Engineer: How does a nanobody grip a site where greasy and aromatic side chains sit among charges and exposed backbone? The target is a TIGR02450 family Trp-rich protein from Bradymonadales.

Target: MPLAPHNPSKLLGSHWSRVNPEDRGKHWEVVRYDRRTGDVVLRGVLTGEEVRMPWRDLRDRETWLPGWG

Starting nanobody: QVQLQESGGGLVQAGGSLRLSCVASGRNSIIEATVWFRQAPGKERKFVAAIMDGITNYAESVKGRFTISRDNAKNTVHLQMNSLKPEDTAVYYCHSYIRSTNRFYWGKGTQVTVSS

Analyst: It has to cover the nonpolar patches while giving buried polar groups partners. Every structure and outcome here is computed, not measured. Numbering is sequential along each chain, and all swaps are in the binder.

Engineer: His95 in CDR3 hydrogen-bonds to target Glu29 and Arg43, while Tyr97 lies against target His15 and Trp68. Does His95Phe+Tyr97Met make the binder stick better?

Analyst: No, predicted binding worsens, and no reliable pose emerges. Phenylalanine cannot make histidine's hydrogen bonds, though either swap could be responsible.

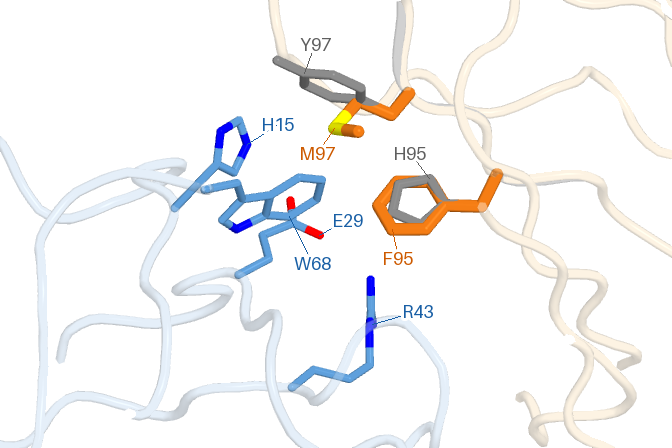
His95Phe+Tyr97Met overlaid on the earlier pose, with old side chains gray, new ones orange, and target His15, Glu29, Arg43 and Trp68 blue. Each close-up shows one of several predicted models, with close polar atoms joined by dashes; the text follows the consensus of the predictions, so the two can differ.

Engineer: Ala33 in CDR1 grazes target Val45, and Phe104 in CDR3 contacts target Glu29, Val45 and Trp68. Should Ala33Thr+Phe104Leu bind worse than the start?

Analyst: Yes, it is predicted to. Its placement is uncertain, so losing the ring is only a possible cause.

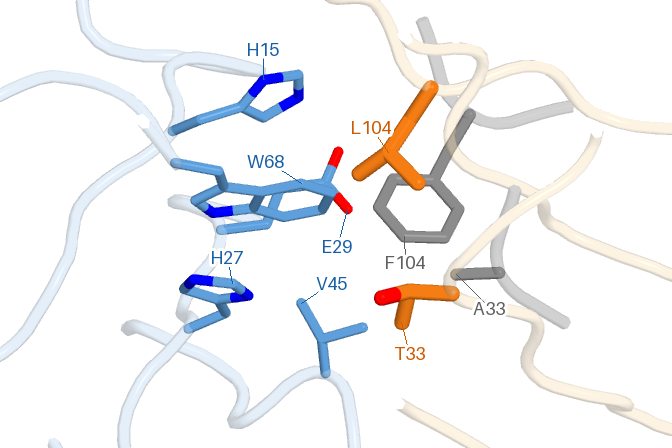
Ala33Thr+Phe104Leu near target His15, Glu29, Val45 and Trp68.

Engineer: Asn57 in CDR2 touches target Arg24 and hydrogen-bonds to the target's Leu46 backbone. What's the likely effect of Asn57His+Phe104Val, which also replaces that ring?

Analyst: A predicted loss, with no dependable pose. Valine may cover too little surface, but the two swaps aren't separated.

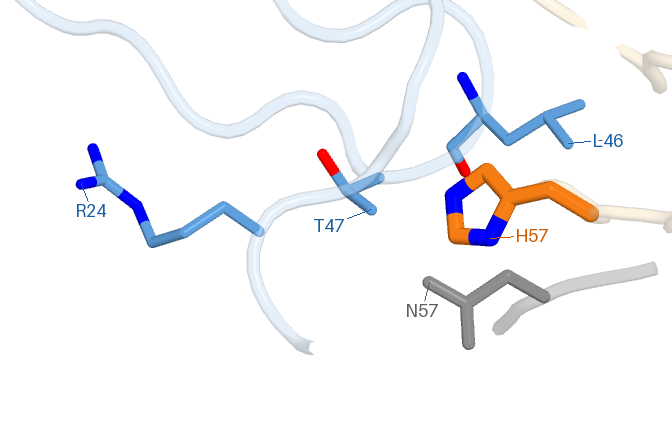
Asn57His near target Arg24, Leu46 and Thr47.

Engineer: Ile55 in CDR2 rests on target Arg24 and Leu46. Any benefit from Ile55Leu?

Analyst: No predicted benefit, no harm. The two isomers may serve equally, although this mutant's contacts are unresolved.

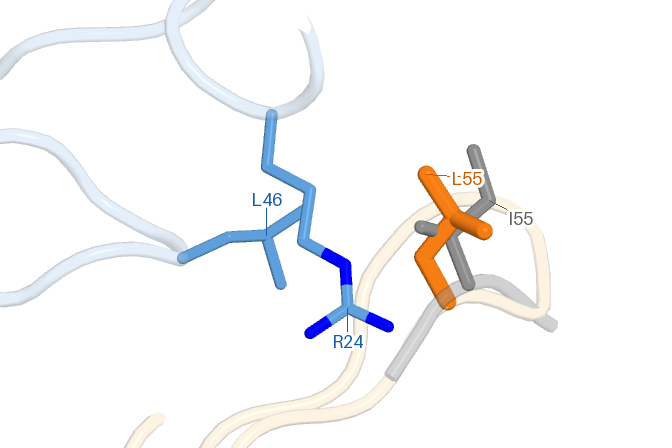
Ile55Leu beside target Arg24 and Leu46.

Engineer: The backbone of Thr56 in CDR2 hydrogen-bonds to target Arg24. Would Thr56Ile+Phe104Tyr, also altering the ring over target Val45, be a gain or a loss?

Analyst: A computed loss, so we keep the starting design. Without a trustworthy pose, the cause stays open.

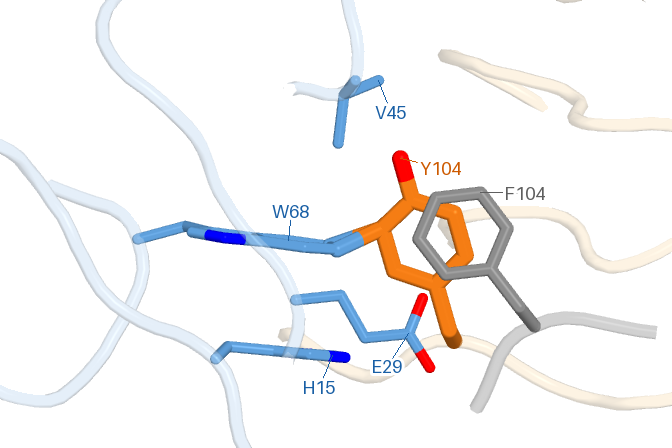
Phe104Tyr among target His15, Glu29, Val45 and Trp68.

Engineer: Met52 in CDR2 sits against target His27, Leu46 and Trp68. Is binding enhanced by Met52Leu?

Analyst: Yes, in the prediction, making this the best design so far. Leu52 keeps those neighbours and adds target Val45, so its branched shape probably suits this largely nonpolar patch. Elsewhere, binder Arg103 and Phe104 gain hydrogen bonds to the target backbone at Leu12 and Gly13, and Asn57 gains one to target Arg24. Binder Phe47 loses touch with target Thr47, as does Phe104 with target Trp68.

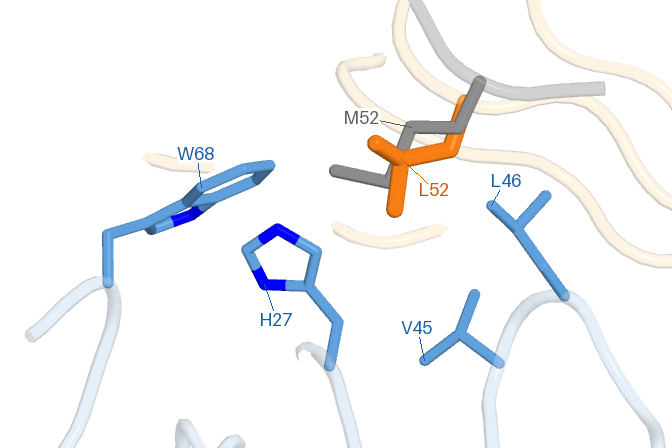
Met52Leu among target His27, Val45, Leu46 and Trp68.

Engineer: Ile51 in CDR2 only brushes target Leu46. With Leu52 in place, does Ile51Val tighten binding?

Analyst: No, predicted binding stays roughly where it was. Valine is just as peripheral.

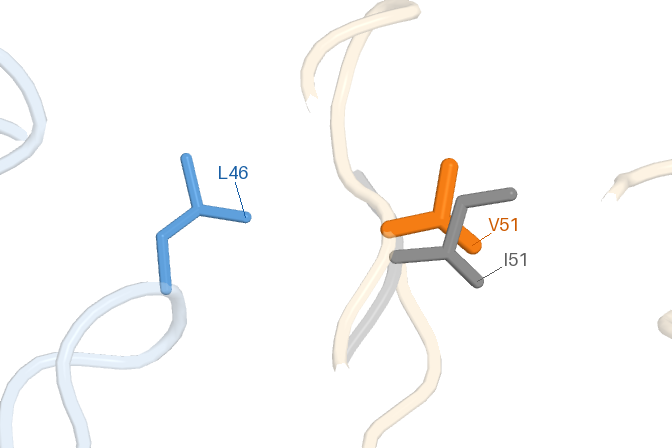
Ile51Val beside target Leu46.

Engineer: Tyr97 contacts target His15 and Trp68, here hydrogen-bonding to the latter. Should Tyr97Phe bind worse than the best design so far?

Analyst: No, the prediction is about the same. The ring keeps both neighbours without the hydrogen bond, and binder Phe47 regains target Thr47. The hydroxyl seems dispensable, but Tyr97 stays.

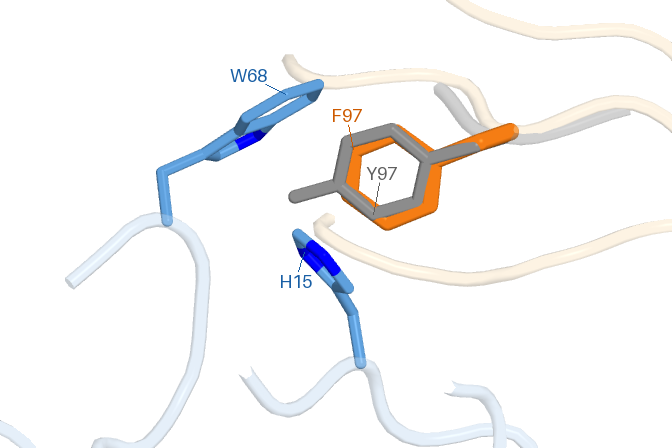
Tyr97Phe beside target His15 and Trp68.

Engineer: Back at Ile51, on the fringe of target Leu46, what's the likely effect of Ile51Leu?

Analyst: No real change is expected. Leucine also hardly reaches the target, which probably explains the indifference.

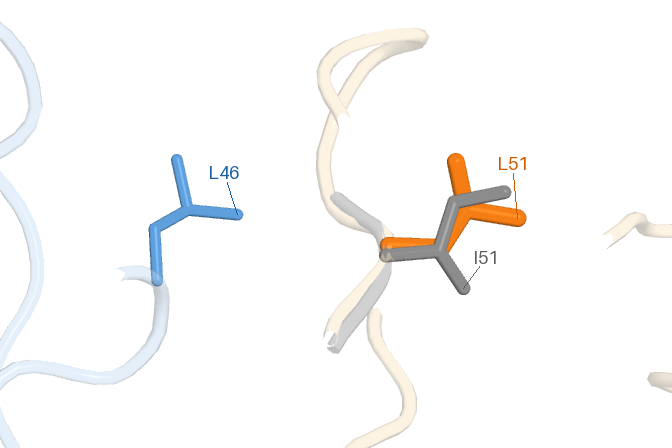
Ile51Leu beside target Leu46.

Engineer: Asn57 now hydrogen-bonds to both target Arg24 and the target's Leu46 backbone. Any benefit from Asn57Asp?

Analyst: None, it's a predicted liability. Aspartate forms a salt bridge with target Arg24 but loses the backbone bond, having no side-chain donor. Binder Phe47 also loses target Gly48, and His95 its bond to target Arg43. The charge pair apparently cannot repay those losses.

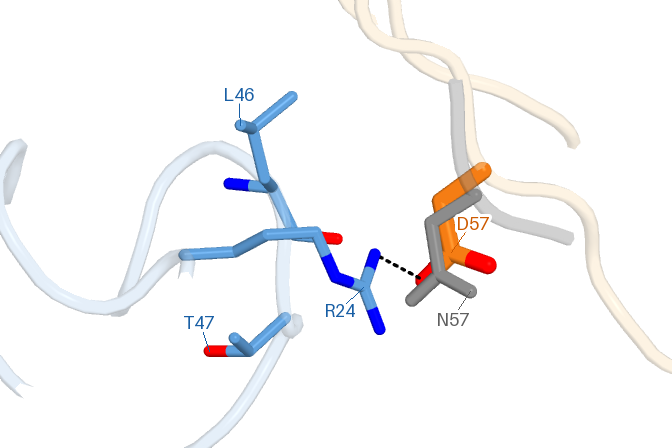
Asn57Asp near target Arg24, Leu46 and Thr47.

Engineer: Asn57 keeps its bonds, then, and Arg103 in CDR3 hydrogen-bonds to the target backbone at Lys10 and Leu12. Would Asn57Gln+Arg103Tyr be a gain or a loss?

Analyst: A predicted gain, and both swaps carry forward. Tyr103 bonds to the target's Lys10 backbone and lies along its Leu12, Gly13 and Ser14. Binder Asn102 gains a backbone-to-backbone bond with target His15, and Phe104 reaches target Ser14. Gln57, however, scarcely meets its old partners, and binder Phe47, Ala50 and His95 lose links to target Gly48, Leu46 and Arg43, respectively. A closer fit along the target strand may outweigh that.

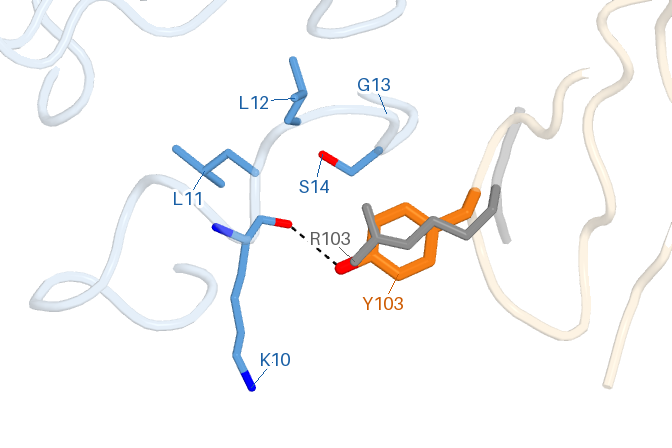
Arg103Tyr along target Lys10 through Ser14.

Engineer: Tyr103 now covers that stretch of the target. Is binding enhanced by Tyr103Arg, keeping Gln57?

Analyst: No, predicted binding is diminished. Arginine bonds to the target backbone at Lys10 and Leu12 but lies only against Gly13, and binder Asn102 loses its backbone pairing with target His15. This isolates tyrosine's benefit, which plausibly comes from its flat ring seating the loop along the strand.

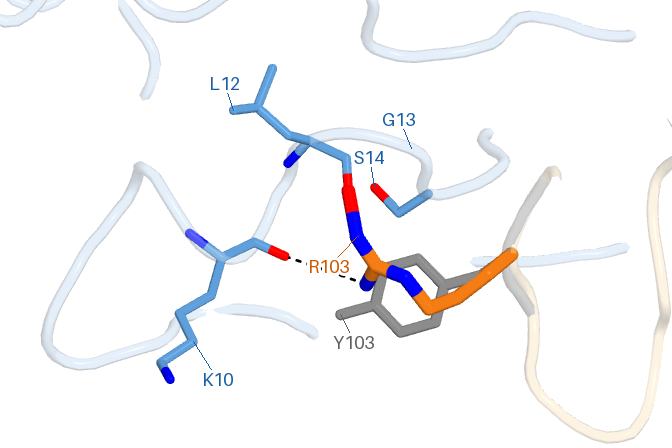
Tyr103Arg near target Lys10, Leu12, Gly13 and Ser14.

Engineer: Tyr97 still touches target His15 and Trp68. Phe104 pairs backbones with target Gly13 and contacts target Ser14, His15, Glu29 and Val45. Does Tyr97Trp+Phe104Leu improve the grip?

Analyst: No, predicted binding is far worse, with no credible pose. Tryptophan may crowd its site, or leucine may underfill the other.

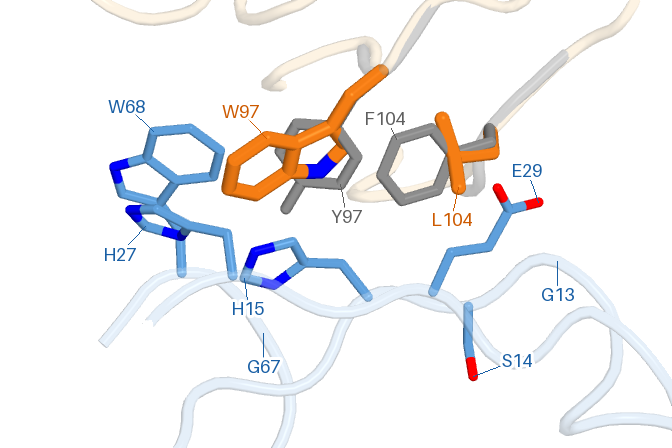
Tyr97Trp+Phe104Leu overlaid on the earlier pose, near target Gly13, His15, Glu29 and Trp68.

Engineer: With Phe104 among those same neighbours, should Phe104Tyr alone bind worse than the best design so far?

Analyst: Yes, far worse by prediction. The mutant cannot be placed reliably, but only a hydroxyl differs, suggesting that the site lacks room for it or buries it without a suitable partner.

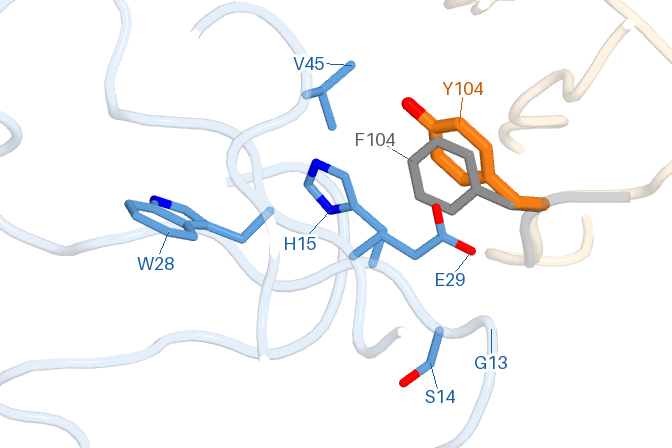
Phe104Tyr overlaid on the earlier pose, near target Ser14, His15, Trp28, Glu29 and Val45.

Engineer: His95 touches and hydrogen-bonds to target Glu29, which Phe104 also contacts. What's the likely effect of His95Arg+Phe104Asn?

Analyst: A large predicted loss, without a settled pose. Arginine could in principle pair with glutamate, but may be too long here, while small, polar asparagine probably replaces the ring poorly. Neither can be blamed alone.

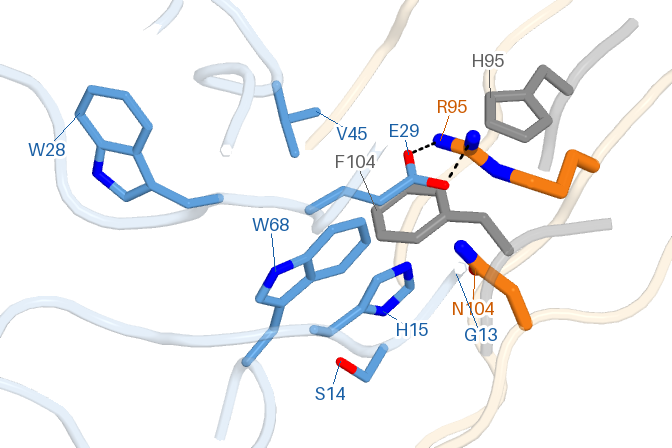
His95Arg+Phe104Asn near target His15, Glu29, Val45 and Trp68.

Engineer: Glu32 in CDR1 leans on target Trp68. Any benefit from Glu32Tyr?

Analyst: Yes, a predicted benefit, and the swap stays. Tyr32 touches the same residue, so the contacts alone don't explain it. An aromatic ring may suit the indole better than a carboxylate does.

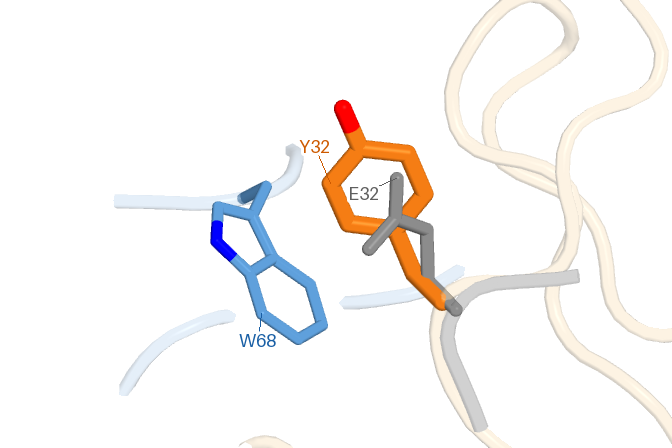
Glu32Tyr beside target Trp68.

Engineer: Which design is best overall?

Analyst: Glu32Tyr+Met52Leu+Asn57Gln+Arg103Tyr. It is predicted to bind far better than the start, with moderate confidence in the modelled interface.

Final sequence: QVQLQESGGGLVQAGGSLRLSCVASGRNSIIYATVWFRQAPGKERKFVAAILDGITQYAESVKGRFTISRDNAKNTVHLQMNSLKPEDTAVYYCHSYIRSTNYFYWGKGTQVTVSS

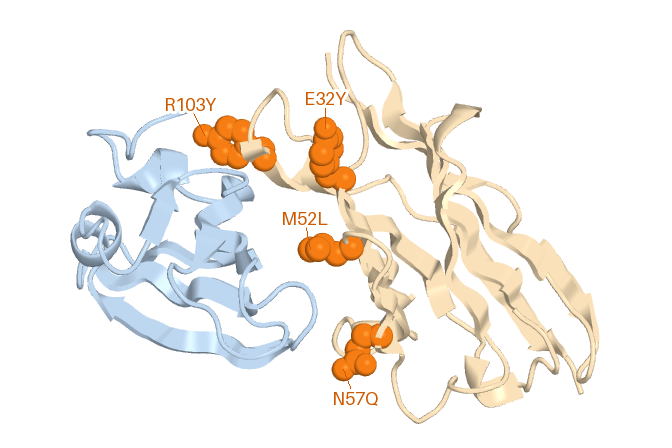
The final complex, with the target pale blue, the binder pale orange and the changed side chains as orange spheres.

Engineer: So what does this target want from a binder?

Analyst: The predictions favor leucine at binder position 52 against target His27, Val45, Leu46 and Trp68, with tyrosine at 32 and tyrosine or phenylalanine at 97 also meeting that tryptophan. They favor CDR3 pairing backbones with target Gly13 and His15, supported by binder Tyr103 and a plain phenyl ring at 104. Binder His95 supplies a hydrogen bond to target Glu29, though its contribution is never isolated.

Conservative swaps at binder positions 51 and 55 matter little. The predictions argue against aspartate at 57, even with its salt bridge, against returning to arginine at 103, and above all against replacing Phe104, since every mutant that does so fares worse.